Fitting a minibinder to a bacterial sugar-phosphate isomerase

Binding an exposed patch of protein poses a problem of replacing water. Nonpolar side chains gain from burial, but backbone amides and charged groups need new partners when their water is stripped away. The site here presents all three. It belongs to a bacterial glucosamine/galactosamine-6-phosphate isomerase domain-containing protein, and the binder is a 69-residue miniprotein. All the structures and binding effects that follow are computed, and none is measured.

Target sequence: MCGDSPDIEAELRRYSALLEQYPADACVLGIGVNGHLAFNDPPADFNTSKLIHMVSLDRICRQQQVGEGHFPTLNDVPTQALSLTVPALLSAKQVLALVPEKRKAQIVLRTLTGSISPDCPASILRAHTHTSLFLDADSASLLGELPA

Starting binder: SKKHYEVYVLTKKEMLEQLRREMEEVGVDERLIEEALRDEEKYFLSGKYPDGDAVVIPLSKAGVTVHRR

Co-folded model of the target and the binder:
Amino acid sequence: MCGDSPDIEAELRRYSALLEQYPADACVLGIGVNGHLAFNDPPADFNTSKLIHMVSLDRICRQQQVGEGHFPTLNDVPTQALSLTVPALLSAKQVLALVPEKRKAQIVLRTLTGSISPDCPASILRAHTHTSLFLDADSASLLGELPA
Amino acid sequence: SKKHYEVYVLTKKEMLEQLRREMEEVGVDERLIEEALRDEEKYFLSGKYPDGDAVVIPLSKAGVTVHRR
Repeated sequence: MCGDSPDIEAELRRYSALLEQYPADACVLGIGVNGHLAFNDPPADFNTSKLIHMVSLDRICRQQQVGEGHFPTLNDVPTQALSLTVPALLSAKQVLALVPEKRKAQIVLRTLTGSISPDCPASILRAHTHTSLFLDADSASLLGELPA
Repeated sequence: SKKHYEVYVLTKKEMLEQLRREMEEVGVDERLIEEALRDEEKYFLSGKYPDGDAVVIPLSKAGVTVHRR
């Protein structure tokens, strides 16, 4: 995390080359309350050719890192992070989305019933042929009669 | 042409079990499966499941670190 800036580009090249040579067999991900996947906040780039990119973290995302216990204070949170792109996440043979808890119920509804749009990055999962969504009763609570 | 996304409504324990089955089906190395399940179980038990995380599990390739945000 804290490290040498020059090594970031080498790490990006190394990881990208690794992914090209050895495509992932599984990608386990969650869905953010705003629909983001990994650090790919709305609007996401569904069409990038990059596999990994540097993203700037906004204050809300950085505060979430503190709230989730990854960093002790906001000042300790980096202002940028490495993220796989949405196409890279979807390139795995199987995408396994774990989305438990009531706070996710609205974004689950949006993800499964709304338009497929960069404004909800997770909505693209409906177009991906090898995706399994794992919900609990709370996160599924708004779906009601959604067909299988 | 089949469109394959599936939605499961599961308890958290069932979710971890299904996650294991899915990873086994695509051939993920058992050690990586156990590491991923341990991390997910930790977050379920803590009640602090991270928002939007992604864990990418490349199989059989040495040295690939699973990134968690």

At the outset, the binder's first strand pairs with the target strand running from Thr131 to Leu135. Its first helix covers the target's Leu96, Leu98 and Phe134, while a loop and second strand follow target residues 25 to 30. Every mutation is in the binder and is made on the best design so far, called the incumbent.

The first design carries Leu10His. Leu10, in the first strand, forms a backbone hydrogen bond with the target's Leu135. This variant is predicted to underperform the starting binder, which remains the incumbent. No reliable pose emerges, so the cause is uncertain, though a polar ring may be poorly suited to these nonpolar surroundings.

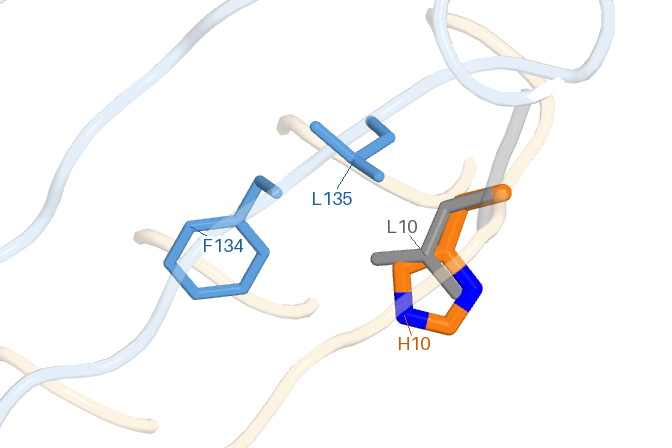
Leu10His beside the target's Phe134 and Leu135, with the old side chain gray, the new one orange and target residues blue, as in all close-ups. Here and below, any dashes link polar atoms that lie close in one sampled model; some don't hold up in repeat predictions, and the text doesn't count them.

The next design combines Tyr5Phe and Phe44His. Tyr5, in the first strand, rests against the target's Arg126 and Thr131; Phe44, in the second helix, against its Pro100. In silico, affinity improves, and this design becomes the incumbent. Phe5 keeps the old contacts and adds the target's Leu112, Leu125 and Leu133, while His44 adds its Leu98. Losing the hydroxyl plausibly lets the ring at position 5 settle among leucines, but either mutation could supply the gain.

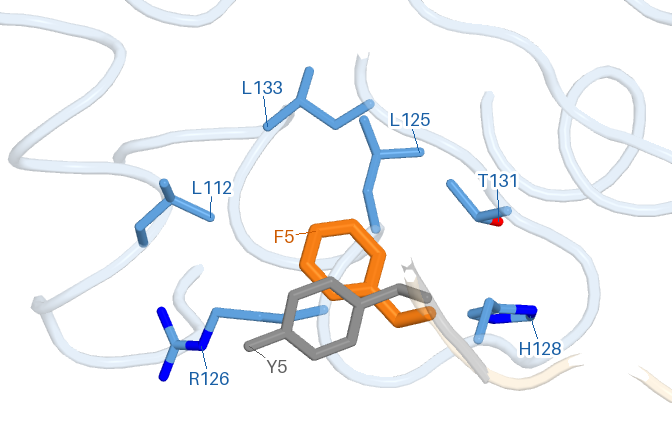
Tyr5Phe among the target's Leu112, Leu125, Arg126, Thr131 and Leu133.

Ala54Arg alters a loop residue that has no consistent contact with the target. With it in place, the binder is predicted to bind more tightly, and the mutation is kept. Arg54 lies against the target's His36, Phe39 and Cys61 and forms a salt bridge with its Asp41. The pose also shifts, bringing the binder's Leu45 onto the target's Leu98, so the benefit may come from repositioning as well as from arginine's own contacts.

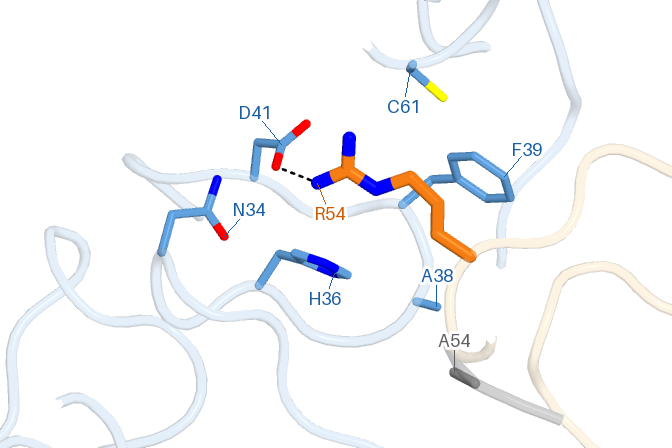
Ala54Arg near the target's His36, Phe39, Asp41 and Cys61, with the old binder laid onto the new pose.

Pro58Leu falls in the second strand, where the proline makes no lasting target contact. This binder is predicted to outperform the incumbent by a large margin and replaces it. Leu58 nestles against the target's Cys27 and Leu84, and the binder's Val56 and Met23 gain contact with the target's Leu84 and Leu96, respectively. Leucine probably helps by burying more nonpolar surface. It may also regularize the strand, since proline restricts the backbone and lacks an amide hydrogen.

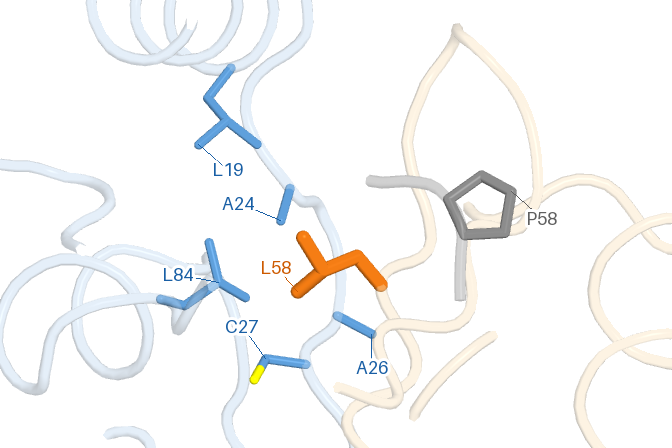
Pro58Leu near the target's Ala26, Cys27 and Leu84, with the old binder laid onto the new pose.

Lys2Arg and Arg54His come together. Lys2, near the amino terminus, grazes the target's His130. Arg54 now contacts the target's His36, Ala38 and Phe39, with a hydrogen bond to the Ala38 backbone and the salt bridge to Asp41. Computed affinity declines, and the incumbent stays. His54 preserves the packing but neither polar interaction, Arg2 finds no regular partner, and the binder's Met23 leaves the target's Leu96. The decline cannot be assigned to one mutation or one lost contact.

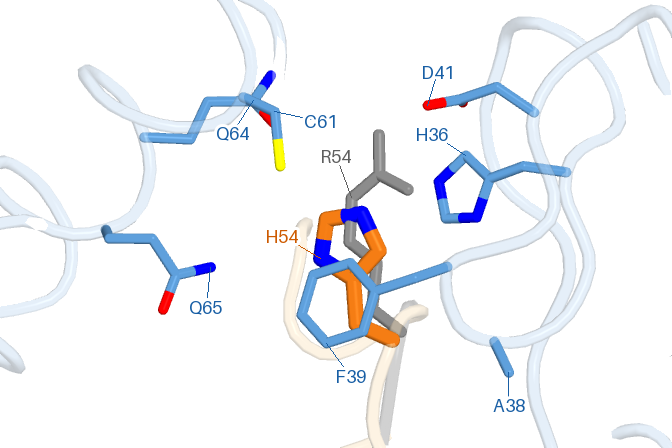
Arg54His beside the target's His36, Ala38, Phe39 and Asp41.

Another design combines Val55Thr, Lys61Tyr and His67Asn. In the loops, Val55 skims target residues 28 to 30, and Lys61 sits near the like-charged Lys93 of the target. His67, in the third strand, touches the target's Tyr15 and Leu84 and hydrogen-bonds to the tyrosine. With these changes, modelled binding is looser, so they are dropped. Thr55 and Tyr61 make only glancing contact, and Asn67 loses the histidine's partners. The missing ring is a reasonable suspect, although it is not tested alone.

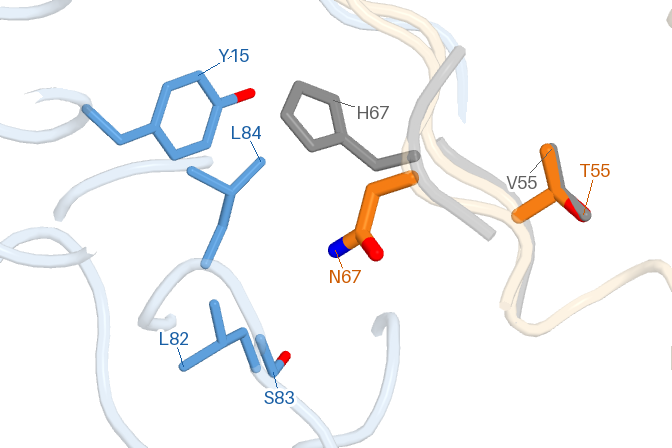
His67Asn and Val55Thr, with the target's Tyr15, Leu82, Ser83 and Leu84.

Glu6Ser, Asp39Asn and Glu40Ala each remove a negative charge. Glu6 pairs through its backbone with the target's Thr131 and Leu133. In the second helix, Asp39 has no regular partner and Glu40 lies against the target's Leu98. The variant is predicted to outperform the incumbent, and all three mutations are carried forward. Ser6 preserves the pairing, Asn39 remains free of the target, and Ala40 only brushes its Val28 and Leu98. Removing a carboxylate from beside a leucine may lower the cost of shedding water, but the individual contributions are unresolved.

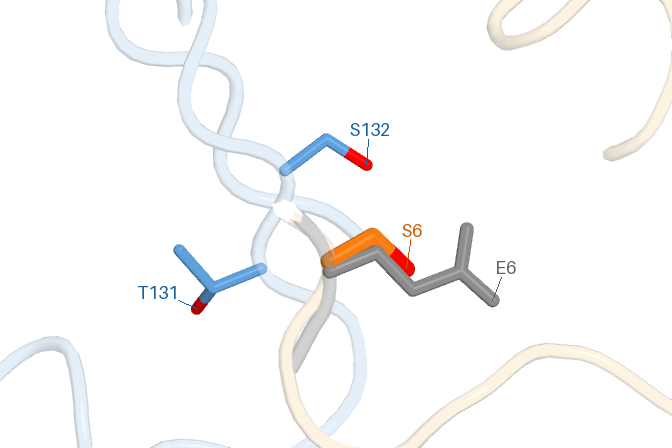
Glu6Ser beside the target's Thr131 and Ser132.

The following design carries Lys2Tyr, Phe5Val and Val56Ile. Lys2 is now clear of the target, Phe5 occupies its leucine-rich patch, and Val56, in the second strand, meets the target's Ala38, Leu84 and Leu89. In silico, affinity is on par with the incumbent, which is retained. Tyr2 finds no partner, Val5 loses the leucine contacts, and Ile56 adds the target's Leu29. A loss at position 5 may be offset at 56, or both effects may be small.

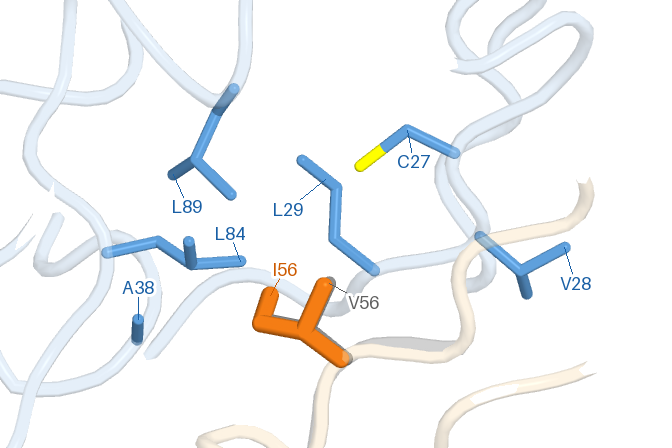
Val56Ile among the target's Leu29, Ala38, Leu84 and Leu89.

Gln18Glu changes a first-helix residue that leans on the target's Phe134. Once it is made, the binder is expected to bind as before, and glutamine stays. Glu18 keeps the contact, which suggests that the shared carbon chain does the packing while the tip remains in water.

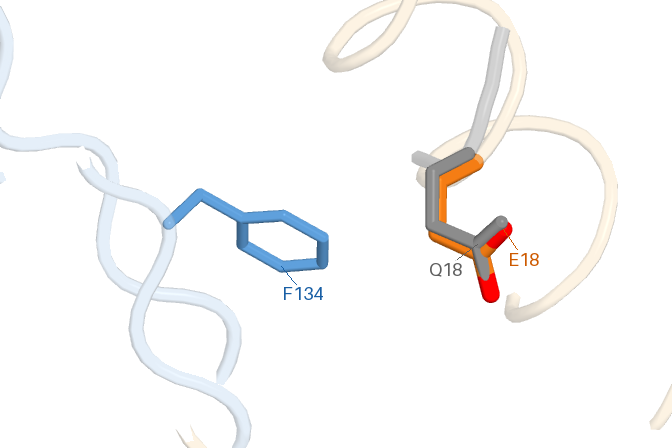
Gln18Glu beside the target's Phe134.

Leu45Gln is paired with Arg68Lys. Leu45, in the second helix, covers the target's Leu98 and Pro100, while Arg68, in the tail, grazes its Phe39 and His70. This binder is predicted to match the incumbent and does not displace it. Gln45 retains only the Leu98 contact, and Lys68 stays peripheral. Full coverage of the target's proline from this position appears dispensable.

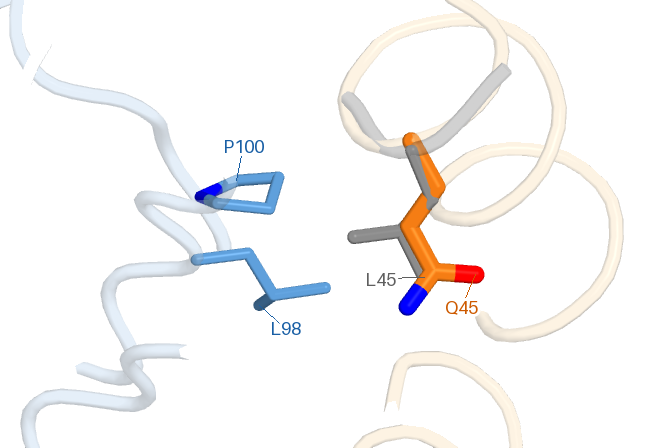
Leu45Gln near the target's Leu98 and Pro100.

Ser6Glu, Arg54Asn and Ala62Lys are tested together. Ser6 pairs with the target strand, Arg54 holds its contacts around the target's Asp41, and the loop residue Ala62 touches the target's Tyr22. Computed affinity is about level, leaving the incumbent in place. Glu6 and Lys62 preserve their predecessors' contacts, whereas Asn54 keeps only the target's Phe39. Unless another mutation compensates, the salt bridge contributes little here.

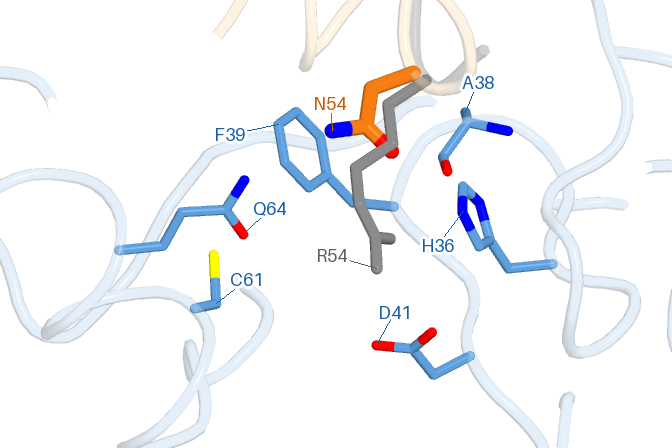
Arg54Asn near the target's His36, Ala38, Phe39 and Asp41.

Arg54Ala alone removes the group that bonds to the target's Asp41 and Ala38 backbone. With alanine restored, predicted binding is about as tight as before, and the incumbent stands. Ala54 still touches the target's Ala38 and Phe39, which it did not do originally. Arginine helped an earlier design, but the intervening mutations may now hold the loop in place without it. A mutation's value can depend on its background.

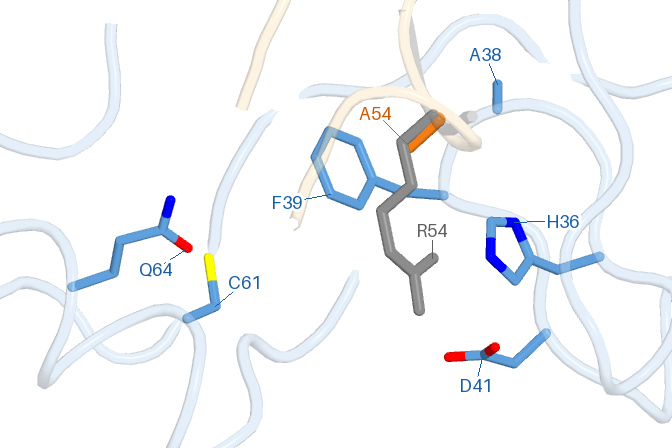
Arg54Ala near the target's Ala38, Phe39 and Asp41.

Leu19Met alters a first-helix residue set against the target's Leu96, Leu98 and Phe134. The variant is predicted to equal the incumbent and is not kept. Met19 maintains those contacts and reaches the target's Val28 as well. This surface seems to accept either nonpolar shape, with no evident reward for extra reach.

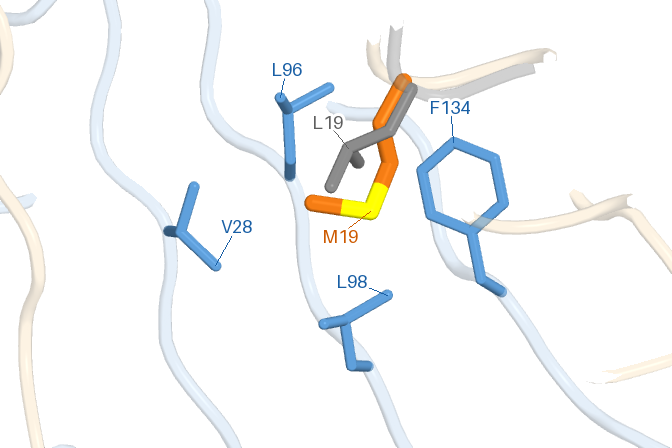
Leu19Met among the target's Val28, Leu96, Leu98 and Phe134.

Arg68Lys is next tested alone, replacing a residue in faint contact with the target's Phe39 and His70. In silico, affinity is comparable, so arginine remains. Lys68 just skims the target's Phe39, and little change is to be expected from exchanging positive side chains at the rim.

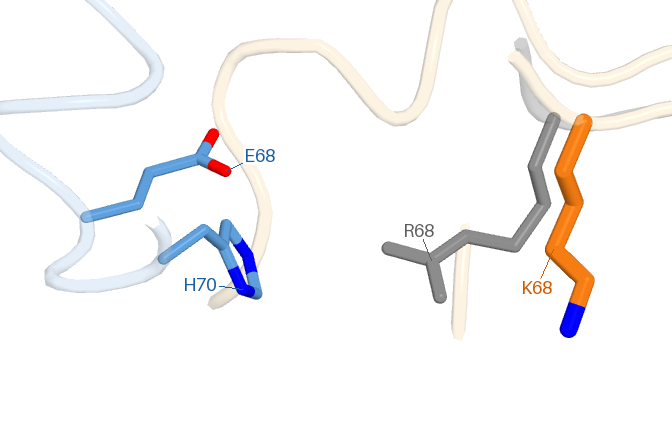
Arg68Lys near the target's Glu68 and His70.

Lys12Tyr and Lys61Phe both introduce rings. Lys12, in the first helix, touches the target's Pro100 and forms a salt bridge with its Glu101; Lys61 lightly contacts the target's Tyr22 and Asp25. With both in place, modelled binding is essentially unchanged, and neither is kept. Tyr12 loses contact, while Phe61 settles against the target's Tyr15, Leu18, Leu19 and Tyr22. The new packing may balance the lost salt bridge, though the pair cannot establish this.

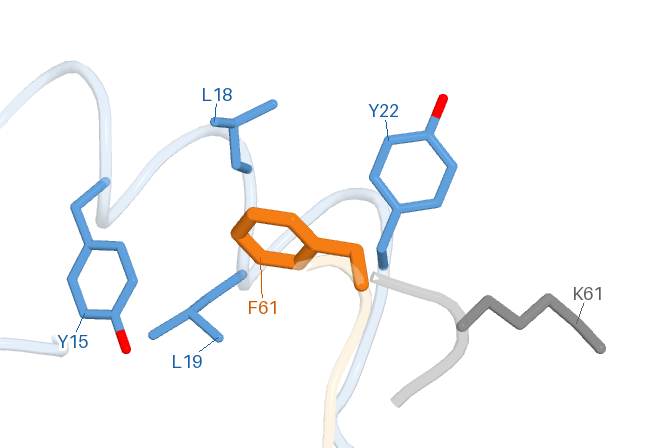
Lys61Phe beside the target's Tyr15, Leu18, Leu19 and Tyr22.

Met15Ile changes a first-helix residue spanning the target's Leu98, Phe134, Leu135 and Asp136. This binder is predicted to perform like the incumbent, which stays. Ile15 keeps only Leu98 and Phe134, and the binder's Lys12 loses its salt bridge. Covering the central nonpolar residues is apparently sufficient.

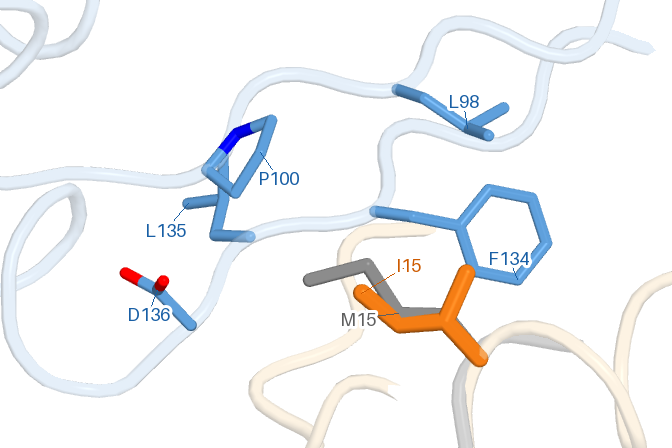
Met15Ile near the target's Leu98, Phe134, Leu135 and Asp136.

Arg54Asn, now on its own, shortens the side chain that reaches the target's Ala38 and Asp41. Computed affinity is similar, and the incumbent is unchanged. Asn54 touches the target's Phe39 and hydrogen-bonds to its His36. Together with the alanine result, this argues that the salt bridge is optional in this background.

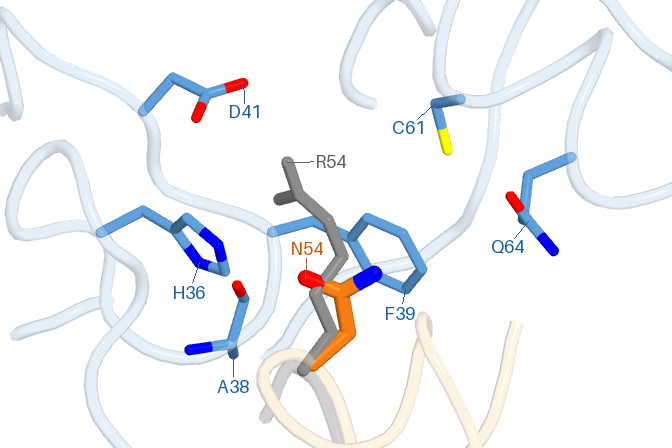
Arg54Asn beside the target's His36, Phe39 and Asp41.

Leu59Ile lies in the second strand, where leucine pairs through its backbone with the target's Asp25 and Ala26 and rests on the alanine. After the exchange, the binder is expected to hold about as firmly, and leucine is retained. Ile59 reproduces these interactions, as befits a nonpolar residue well suited to strands.

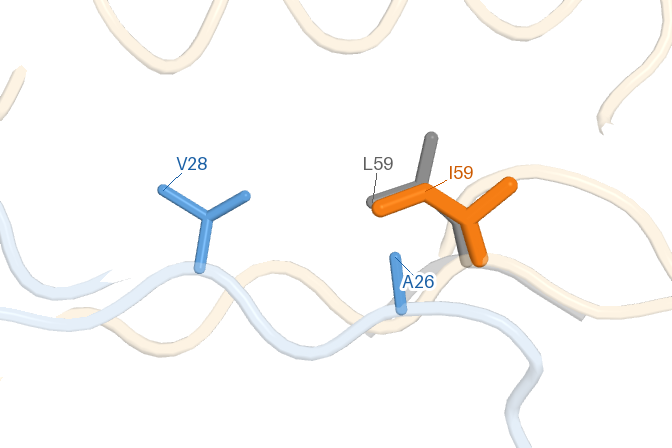
Leu59Ile beside the target's Ala26 and Val28.

Tyr8Phe removes a hydroxyl from the first strand. Tyr8 lies across the target's Ser132 and Phe134 and makes backbone hydrogen bonds with its Leu133 and Leu135. The variant is predicted to match the incumbent and is set aside. Phe8 keeps all these contacts, suggesting that the hydroxyl adds little.

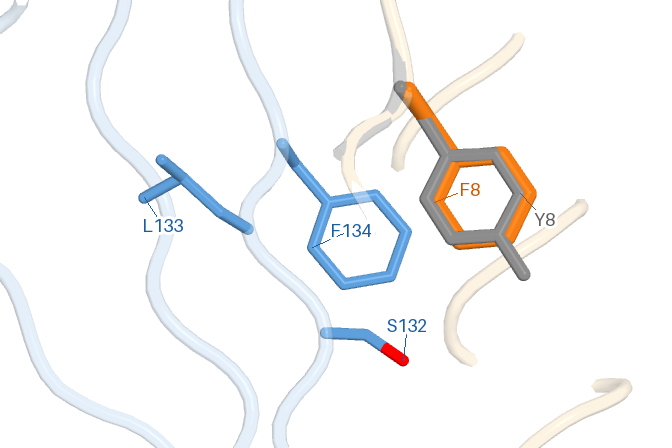
Tyr8Phe beside the target's Ser132, Leu133 and Phe134.

The best design overall is therefore the one carrying Tyr5Phe, Glu6Ser, Asp39Asn, Glu40Ala, Phe44His, Ala54Arg and Pro58Leu. It is predicted to bind far better than the starting binder, with a confidently modelled interface.

Final binder: SKKHFSVYVLTKKEMLEQLRREMEEVGVDERLIEEALRNAEKYHLSGKYPDGDRVVILLSKAGVTVHRR

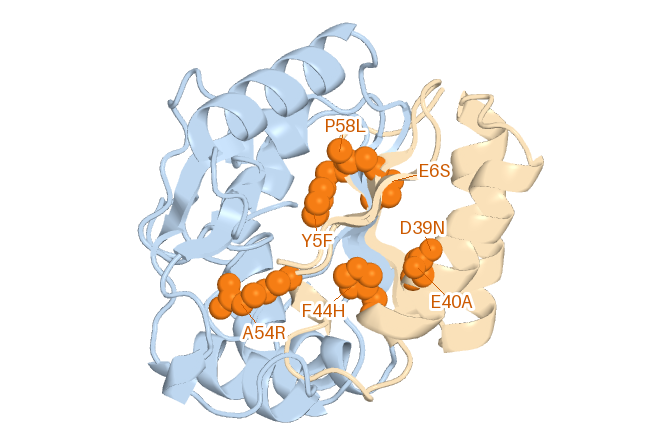
The whole final complex, with the target pale blue, the binder pale orange and the side chains that differ from the start as orange spheres.

For this target, the predictions favor a binder that pairs with two stretches of backbone and covers the nonpolar surface around them. Binder positions 6, 8 and 10 pair with target residues 131 to 135, and positions 57 and 59 with target residues 25 to 28. The clearest side-chain preference is leucine over proline at 58, against the target's Cys27 and Leu84. Nonpolar residues suit binder positions 15 and 19, over the target's Leu98 and Phe134, and position 56, beside its Leu84, with some freedom of shape. Either ring tested serves at 8. Phenylalanine at 5, histidine at 44 and alanine at 40 are supported only in combination with other mutations.

The predictions discourage histidine at binder position 10 and, less certainly, histidine at 54 or loss of the ring at 67, since those two changes were never isolated. They tolerate alanine or asparagine at 54 in the improved binder, and conservative exchanges at 18 and 68. Overall, they favor securing strand pairing and nonpolar packing before adding salt bridges at the rim.